Antibody variants against ribosomal protein bS18

A lone tryptophan lies in a loop near the C-terminus of small ribosomal subunit protein bS18 from Candidatus Bipolaricaulota, in a site it shares with tyrosines, leucines and several basic residues. This series compared antibody Fv variants against that site. Nothing was measured at the bench: both structures and binding effects were computed.

Target sequence: MGRRRSNRCAACEGEIDLDYKQYNKLKQFTNRSGKILPRRATKLCEKHQRKAAEAIKSARYLGLLPYGDEHGSPWK

Starting antibody: VH: QVQLVQSGAEVKKPGSSVKVSCKASGGSISGYSIHWVRQAPGQGLEWMGIIIPIRGYTYYNQRFKGRVTITADESTSTAYMELSSLRSEDTAVYYCARIELGKGFGNFFDVWGQGTLVTVSS VL: DIVMTQTPLSLSVTPGQPASISCRSSQSLYKAGGKYSLHWYLQKPGQSPQLLIYEASNRFSGVPDRFSGSGSGTDFTLKISRVEAEDVGVYYCMQNIQWLITFGQGTKLEIK

This is the structural model for those sequences.
């Protein structure tokens, strides 16, 4: 019998790489304003939640994702 | 209107290198990522790599590992792609193209250069 | 690598008739908010590619409204409601859900 789907960490199951090069997929772990979602919404384990946050921050620095408190590119 | 203007066609011998330039006319490259895409005769499009000039960051398609180098000079609004150890199968048209950084645009190539034909023959 | 498969690879269309091009990806291209990292380009003879449709369904500025895009997940379609002579060229789908950008093989559209 498999685990309940709502308790699965997709990164633990190998379904997603939490890497800044996957920045478009990392958007699923942010809200519309670009803020990083809490664990209850991401459904990631604690380890992978921290890894996702680090990947999102790296993507923000490179200009690939927005910062959560503003819309648009910081280098205009 | 911004244009990406590339250097002219080149004929090269196997084993040599080529460096293609891509200049933003009517704008700058700051605020964009610059990508290189090639197209062999009668073939589709193949992505080679990216540079993010304001961060000096590059990433290359592993199929070209060790042979491609992408650089940029923000002061002249010019990106460069150098391909070394040329082989006959590197004969292609090489394009530069840009994607605007930030979330205001959907991460697509909005402007392409006109292309640079590189012919590698013995 | 995410493989992008276009069908058909070649089309011959009578002017004024519709055309439809399919693009299937080996992985989902969903990014967030109902949006997909799937884009359509046209390469006219002797020219560089030009953007037609971005994020699966949005026409780029200056693109005629006879072009439309649709699809979700792994299956996407470009439609031309009435083909004109200027539409001749090769159509490519492109994904950039991740940095290793890949293109479909291309669909050559010719006028019959």
């Amino acid at each position: 019998m498999g685990r309940r789907r709502s308790n699965r960490c997709a990164a633990c199951e190998g379904e997603i790489d939490l890497d800044y090069k996957q920045y478009n997929k990392l958007k699923q772990f942010t809200n519309r304003s670009g803020k990083i979602l809490p664990r209850r919404a991401t459904k990631l384990c604690e380890k992978h939640q921290r890894k996702a946050a680090e990947a999102i921050k790296s993507a923000r620095y490179l200009g690939l994702l927005p910062y959560g408190d503003e819309h648009g590119s910081p280098w205009k | 209107q911004v244009q990406l203007v590339q250097s002219g066609a080149e004929v090269k011998k196997p084993g040599s290198s080529v460096k293609v330039s891509c200049k933003a006319s009517g704008g700058s490259i700051s605020g964009y990522s610059i990508h290189w895409v090639r197209q062999a005769p009668g073939q589709g499009l193949e992505w080679m790599g990216i540079i993010i000039p304001i961060r000096g960051y590059t990433y290359y398609n592993q199929r070209f590992k060790g042979r491609v180098t992408i650089t940029a000079d923000e002061s002249t609004s010019t990106a460069y792609m150098e391909l070394s150890s040329l082989r006959s199968e590197d004969t292609a048209v090489y394009y530069c193209a840009r994607i605007e950084l930030g979330k205001g645009f959907g991460n697509f190539f909005d402007v392409w250069g006109q292309g640079t034909l590189v012919t590698v023959s013995s | 690598d995410i493989v992008m498969t276009q069908t058909p690879l070649s089309l011959s269309v009578t002017p004024g008739q519709p055309a439809s091009i399919s693009c299937r990806s080996s992985q989902s291209l969903y990014k967030a908010g109902g949006k997909y990292s799937l884009h359509w380009y046209l390469q006219k003879p002797g020219q560089s590619p030009q953007l037609l449709i971005y994020e699966a369904s949005n026409r780029f500025s200056g693109v005629p409204d006879r072009f439309s895009g649709s699809g979700s997940g792994t299956d996407f379609t470009l439609k031309i409601s009435r083909v004109e002579a200027e539409d001749v060229g090769v159509y490519y789908c492109m994904q950039n859900i991740q940095w290793l950008i890949t293109f479909g093989q291309g669909t050559k559209l010719e006028i019959k």

Numbering is sequential along each chain. Antibody residues are marked heavy-chain or light-chain, and all others belong to the target. Each candidate carried one swap and was compared with the template, the best design up to that point.

One would expect the first candidate, light-chain Asn96Met in CDR-L3, to bind more weakly than the starting template. The asparagine had hydrogen-bonded through its backbone to Asn24, in a target helix. With methionine the antibody could not be placed reliably, so the cause remained unclear.

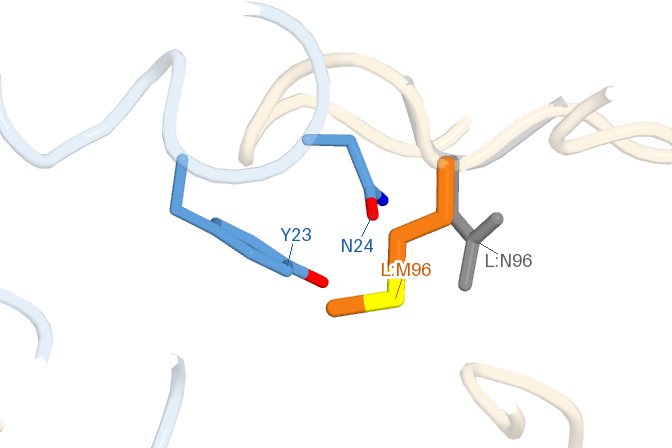
Light-chain Asn96Met laid onto the earlier pose near target Tyr23 and Asn24, with the old side chain gray, the new one orange and target residues blue. These views use one predicted model apiece and draw its polar contacts as dashes; a bond that most other predictions lack is treated as absent in the text.

Where heavy-chain Asn107Lys was made in CDR-H3, predicted affinity fell sharply. The asparagine had only grazed Tyr23, Asn24 and Lys27, and the variant gave no trustworthy binding geometry. A longer, positive side chain so near Lys27 may have brought crowding or repulsion.

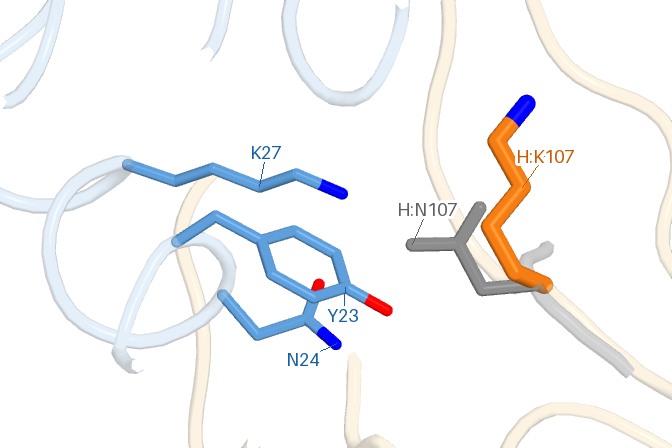
Heavy-chain Asn107Lys laid onto the earlier pose near target Tyr23, Asn24 and Lys27.

Heavy-chain Arg55Tyr, in CDR-H2, gave a predicted loss of affinity. The arginine had hydrogen-bonded to the backbone of Tyr61 while lying against Tyr61 and Leu62. A rigid ring might not reproduce that arrangement, though the new complex was too uncertain to tell.

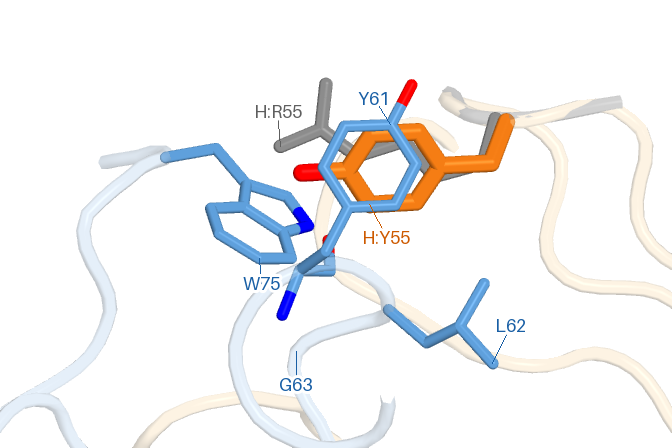
Heavy-chain Arg55Tyr laid onto the earlier pose near target Tyr61, Leu62, Gly63 and Trp75.

Heavy-chain Arg55Met would also be expected to bind more weakly than the template. Methionine is flexible like arginine but lacks its charged, hydrogen-bonding tip. That offered a plausible reason, without a dependable structure to confirm it.

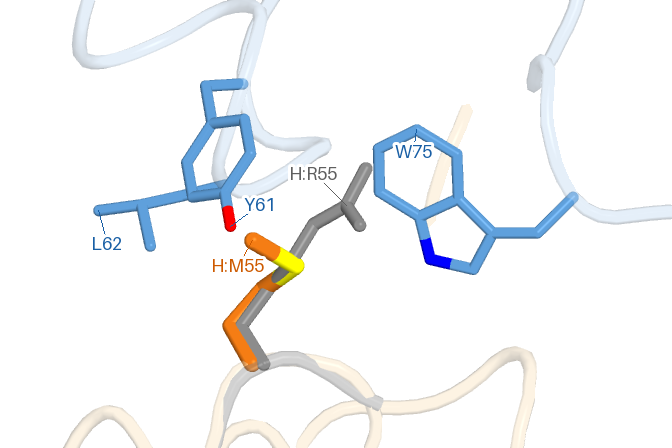
Heavy-chain Arg55Met laid onto the earlier pose near target Tyr61, Leu62 and Trp75.

With light-chain Asn96Trp, computed affinity was roughly preserved. The antibody adopted a different pose, in which this position lost its bond to Asn24 and merely brushed Gly63. The tie therefore said little about how tryptophan would fit the original arrangement, and the starting design remained the template.

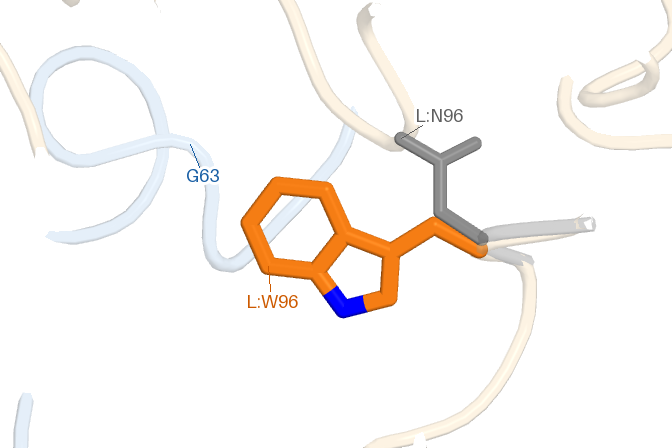
Light-chain Asn96Trp near target Gly63, with the old binder laid onto the new pose.

Heavy-chain Gly104Phe, in CDR-H3, brought a predicted gain in affinity. Glycine had made no lasting contact, whereas phenylalanine lay against Lys27, Asn31, Arg32 and Pro66 and bonded to Lys27 through its own backbone. Aromatic rings sit well on proline and on the aliphatic stems of basic residues. That apparently outweighed two losses elsewhere, the hydrogen bond from light-chain Gln27 to Lys25 and the contact of light-chain Trp99 with Leu62. This candidate became the template.

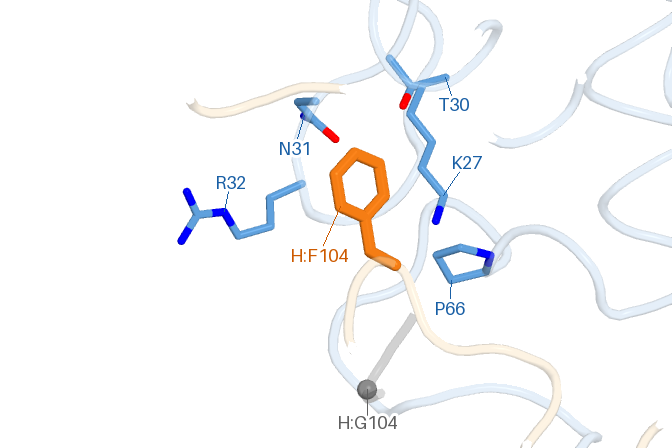
Heavy-chain Gly104Phe among target Lys27, Asn31, Arg32 and Pro66, with the old binder laid onto the new pose.

On this new template, one would expect heavy-chain Arg55Met to bind far more weakly. Here the arginine had reached Trp75 as well as Tyr61 and Leu62, and methionine again left the pose unresolved. The added CDR-H3 packing did not appear to make the arginine dispensable.

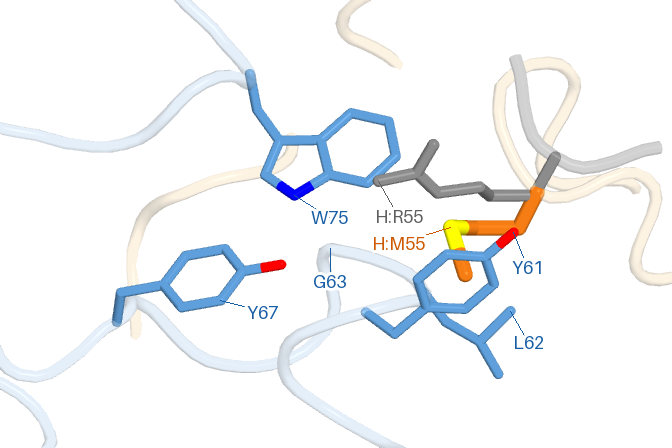
Heavy-chain Arg55Met laid onto the earlier pose near target Tyr61, Leu62, Tyr67 and Trp75.

Where light-chain Ile97Asn was made in CDR-L3, modelled affinity held about level. Isoleucine had rested on Asn24 and Lys25, while asparagine kept only Lys25, suggesting that hydrophobic bulk mattered little here. The swap was not kept.

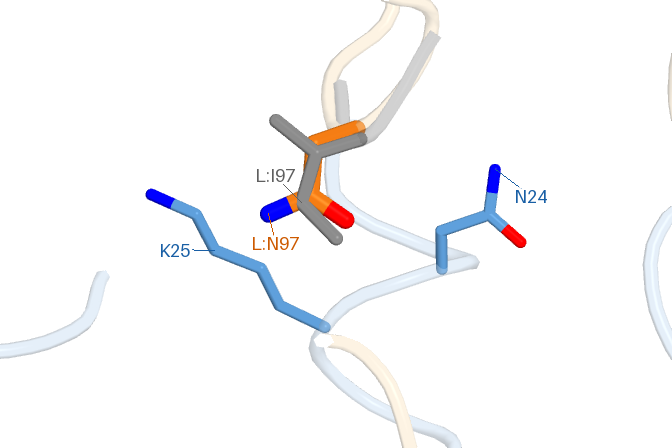
Light-chain Ile97Asn beside target Asn24 and Lys25.

Light-chain Lys31Tyr, in CDR-L1, produced a predicted affinity gain. The lysine had touched Asn24 but held its positive charge close to Lys27. Tyrosine packed against both, and the bond from light-chain Gln27 to Lys25 returned. Either charge relief or the added contacts could have helped, and the swap was carried forward.

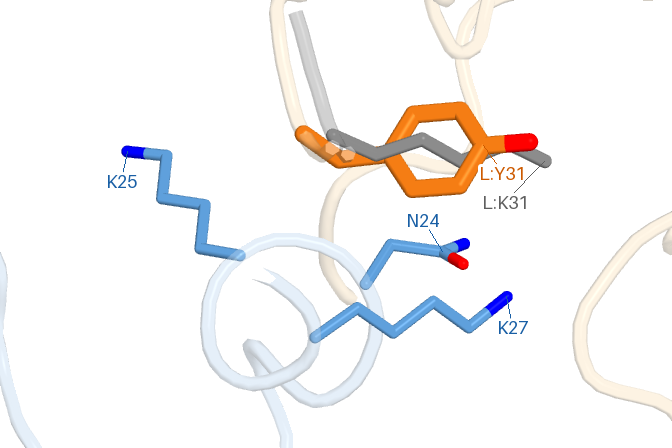
Light-chain Lys31Tyr beside target Asn24, Lys25 and Lys27.

Light-chain Tyr31Asn would be expected to bind about as tightly as the template. Asparagine touched Asn24 but gave up the packing on Lys27. Since a small neutral residue served as well as the ring, the preceding gain probably came mainly from removing the positive charge. Tyrosine stayed.

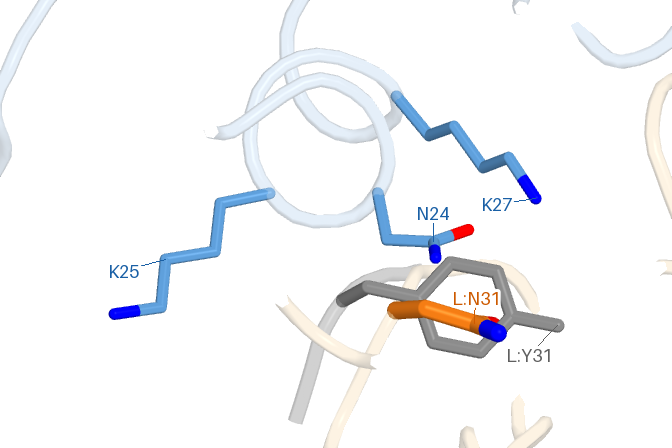
Light-chain Tyr31Asn beside target Asn24, Lys25 and Lys27.

With light-chain Trp99Glu in CDR-L3, predicted affinity was essentially unchanged. Tryptophan had contacted Tyr20, Lys21, Tyr23 and Leu64, with a main-chain hydrogen bond to the Lys21 backbone. Glutamate retained only that bond and the Lys21 packing, so the large indole seemed to contribute little net benefit. The template was left as it was.

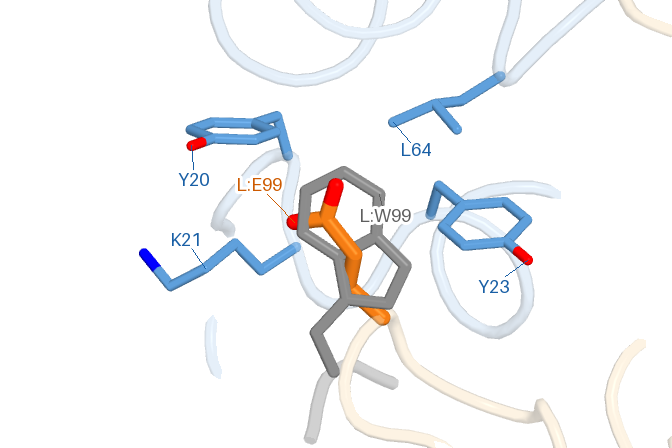
Light-chain Trp99Glu among target Tyr20, Lys21, Tyr23 and Leu64.

Heavy-chain Leu101Thr, in CDR-H3, led to a computed loss of affinity. Leucine had spanned Gly63 and Trp75, but the shorter, more polar threonine reached only Gly63. Poorer hydrophobic cover of the target's tryptophan was a likely contributor.

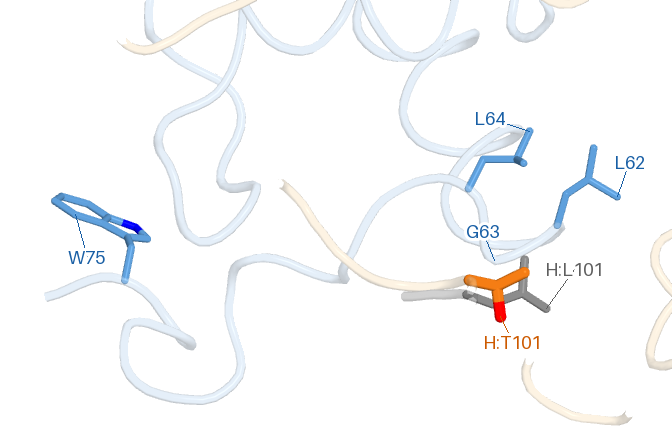
Heavy-chain Leu101Thr near target Leu62, Gly63, Leu64 and Trp75.

One would expect heavy-chain Arg55Trp to bind much more weakly than the template. Yet tryptophan kept both the hydrogen bond to the Tyr61 backbone and the packing against Tyr61, Leu62 and Trp75. The contacts did not explain this result.

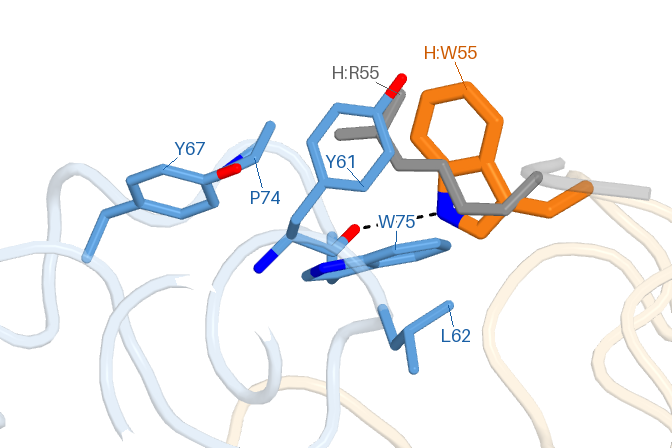
Heavy-chain Arg55Trp near target Tyr61, Leu62, Pro74 and Trp75.

Where heavy-chain Arg55Asn was made, modelled affinity dropped steeply. Asparagine bonded to the backbone of Leu62 instead of Tyr61 and lost the arginine's packing, while heavy-chain Leu101 came away from Trp75. Taken together, the swaps here suggested a need for arginine's particular combination of reach, flexibility and a guanidinium tip.

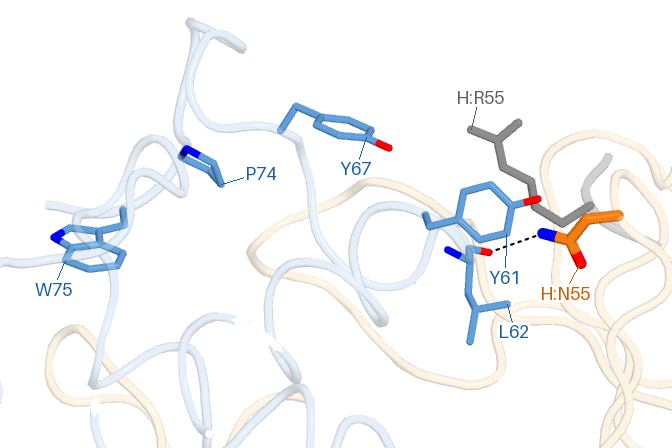
Heavy-chain Arg55Asn near target Tyr61, Leu62, Pro74 and Trp75.

Heavy-chain Leu101Val showed a predicted affinity loss. Valine still touched Gly63 and Trp75, so a missing contact could not account for it. Like threonine, it is shorter than leucine and branches at the beta carbon, a shape that may have fitted less snugly or strained the loop.

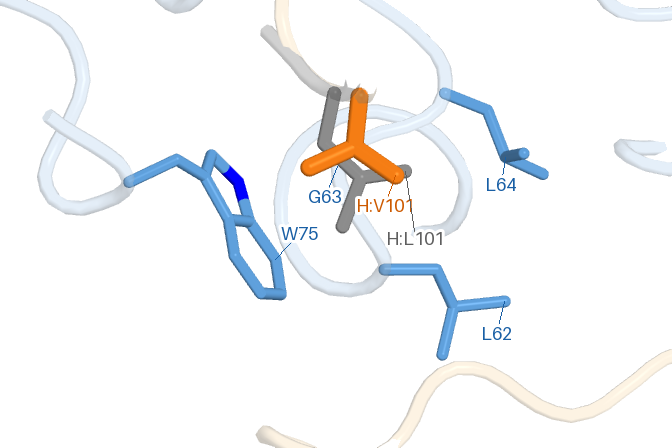
Heavy-chain Leu101Val near target Leu62, Gly63, Leu64 and Trp75.

Heavy-chain Gly102Ile, in CDR-H3, would be expected to bind about as well as the template. The backbone-to-backbone bond with Gly63 survived, isoleucine added packing on Gly63, Pro66 and Trp75, and light-chain Asn96 gained a hydrogen bond to Tyr23. Why these additions brought no advantage was unclear, and glycine was retained.

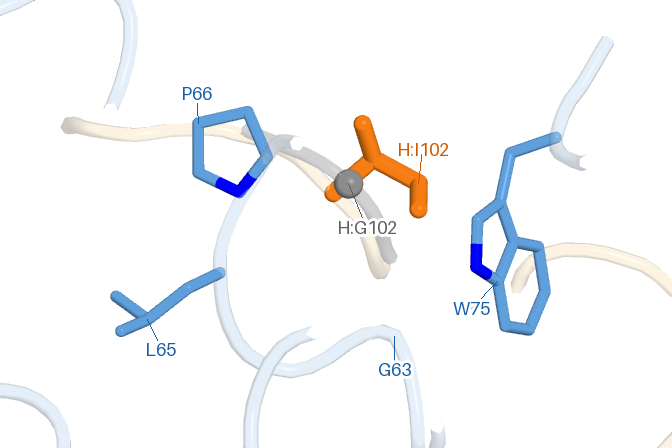
Heavy-chain Gly102Ile near target Gly63, Leu65, Pro66 and Trp75.

With light-chain Trp99Ile, predicted affinity climbed. Isoleucine kept the contacts with Tyr20, Lys21, Tyr23 and Leu64 and the main-chain bond to Lys21. Nearby, the backbone of light-chain Asn96 gained a bond to Tyr23, and that of light-chain Ile97 paired with the Asn24 backbone. A compact hydrophobe may have let CDR-L3 settle more closely than tryptophan allowed, while preserving the packing that glutamate lost. The swap was kept.

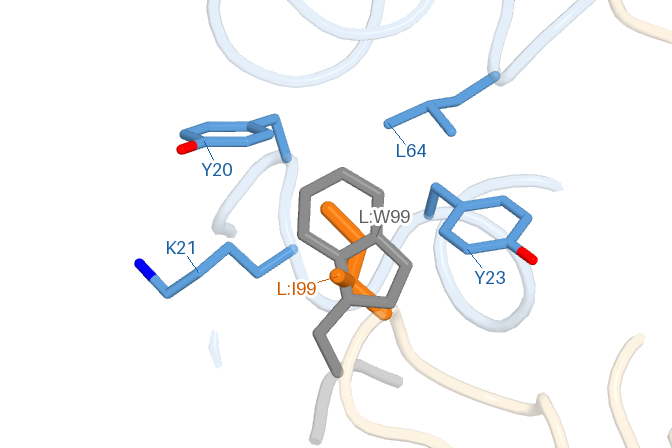
Light-chain Trp99Ile among target Tyr20, Lys21, Tyr23 and Leu64.

The best design overall was heavy-chain Gly104Phe + light-chain Lys31Tyr + light-chain Trp99Ile. It was predicted to bind far better than the start, with a confidently modelled interface.

Final antibody: VH: QVQLVQSGAEVKKPGSSVKVSCKASGGSISGYSIHWVRQAPGQGLEWMGIIIPIRGYTYYNQRFKGRVTITADESTSTAYMELSSLRSEDTAVYYCARIELGKFFGNFFDVWGQGTLVTVSS VL: DIVMTQTPLSLSVTPGQPASISCRSSQSLYYAGGKYSLHWYLQKPGQSPQLLIYEASNRFSGVPDRFSGSGSGTDFTLKISRVEAEDVGVYYCMQNIQILITFGQGTKLEIK

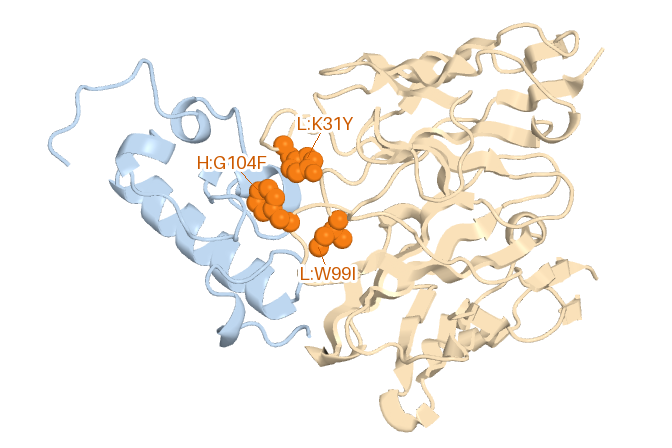
The whole final complex, with the target pale blue, the binder pale orange and side chains that differ from the start as orange spheres.

The predictions favored a binder that held two stretches of this target. Around Tyr61 to Gly63 and the nearby Trp75, they favored arginine at heavy-chain 55 and leucine at heavy-chain 101, alongside a backbone bond from heavy-chain 102. Along Tyr20 to Arg32, they favored an aromatic ring at heavy-chain 104, a neutral residue at light-chain 31 and a compact hydrophobe at light-chain 99, with the CDR-L3 backbone bonded to Lys21, Tyr23 and Asn24. They argued against lysine near the target's Lys27, whether at light-chain 31 or heavy-chain 107, against short beta-branched residues at heavy-chain 101, and against every replacement tried for heavy-chain Arg55.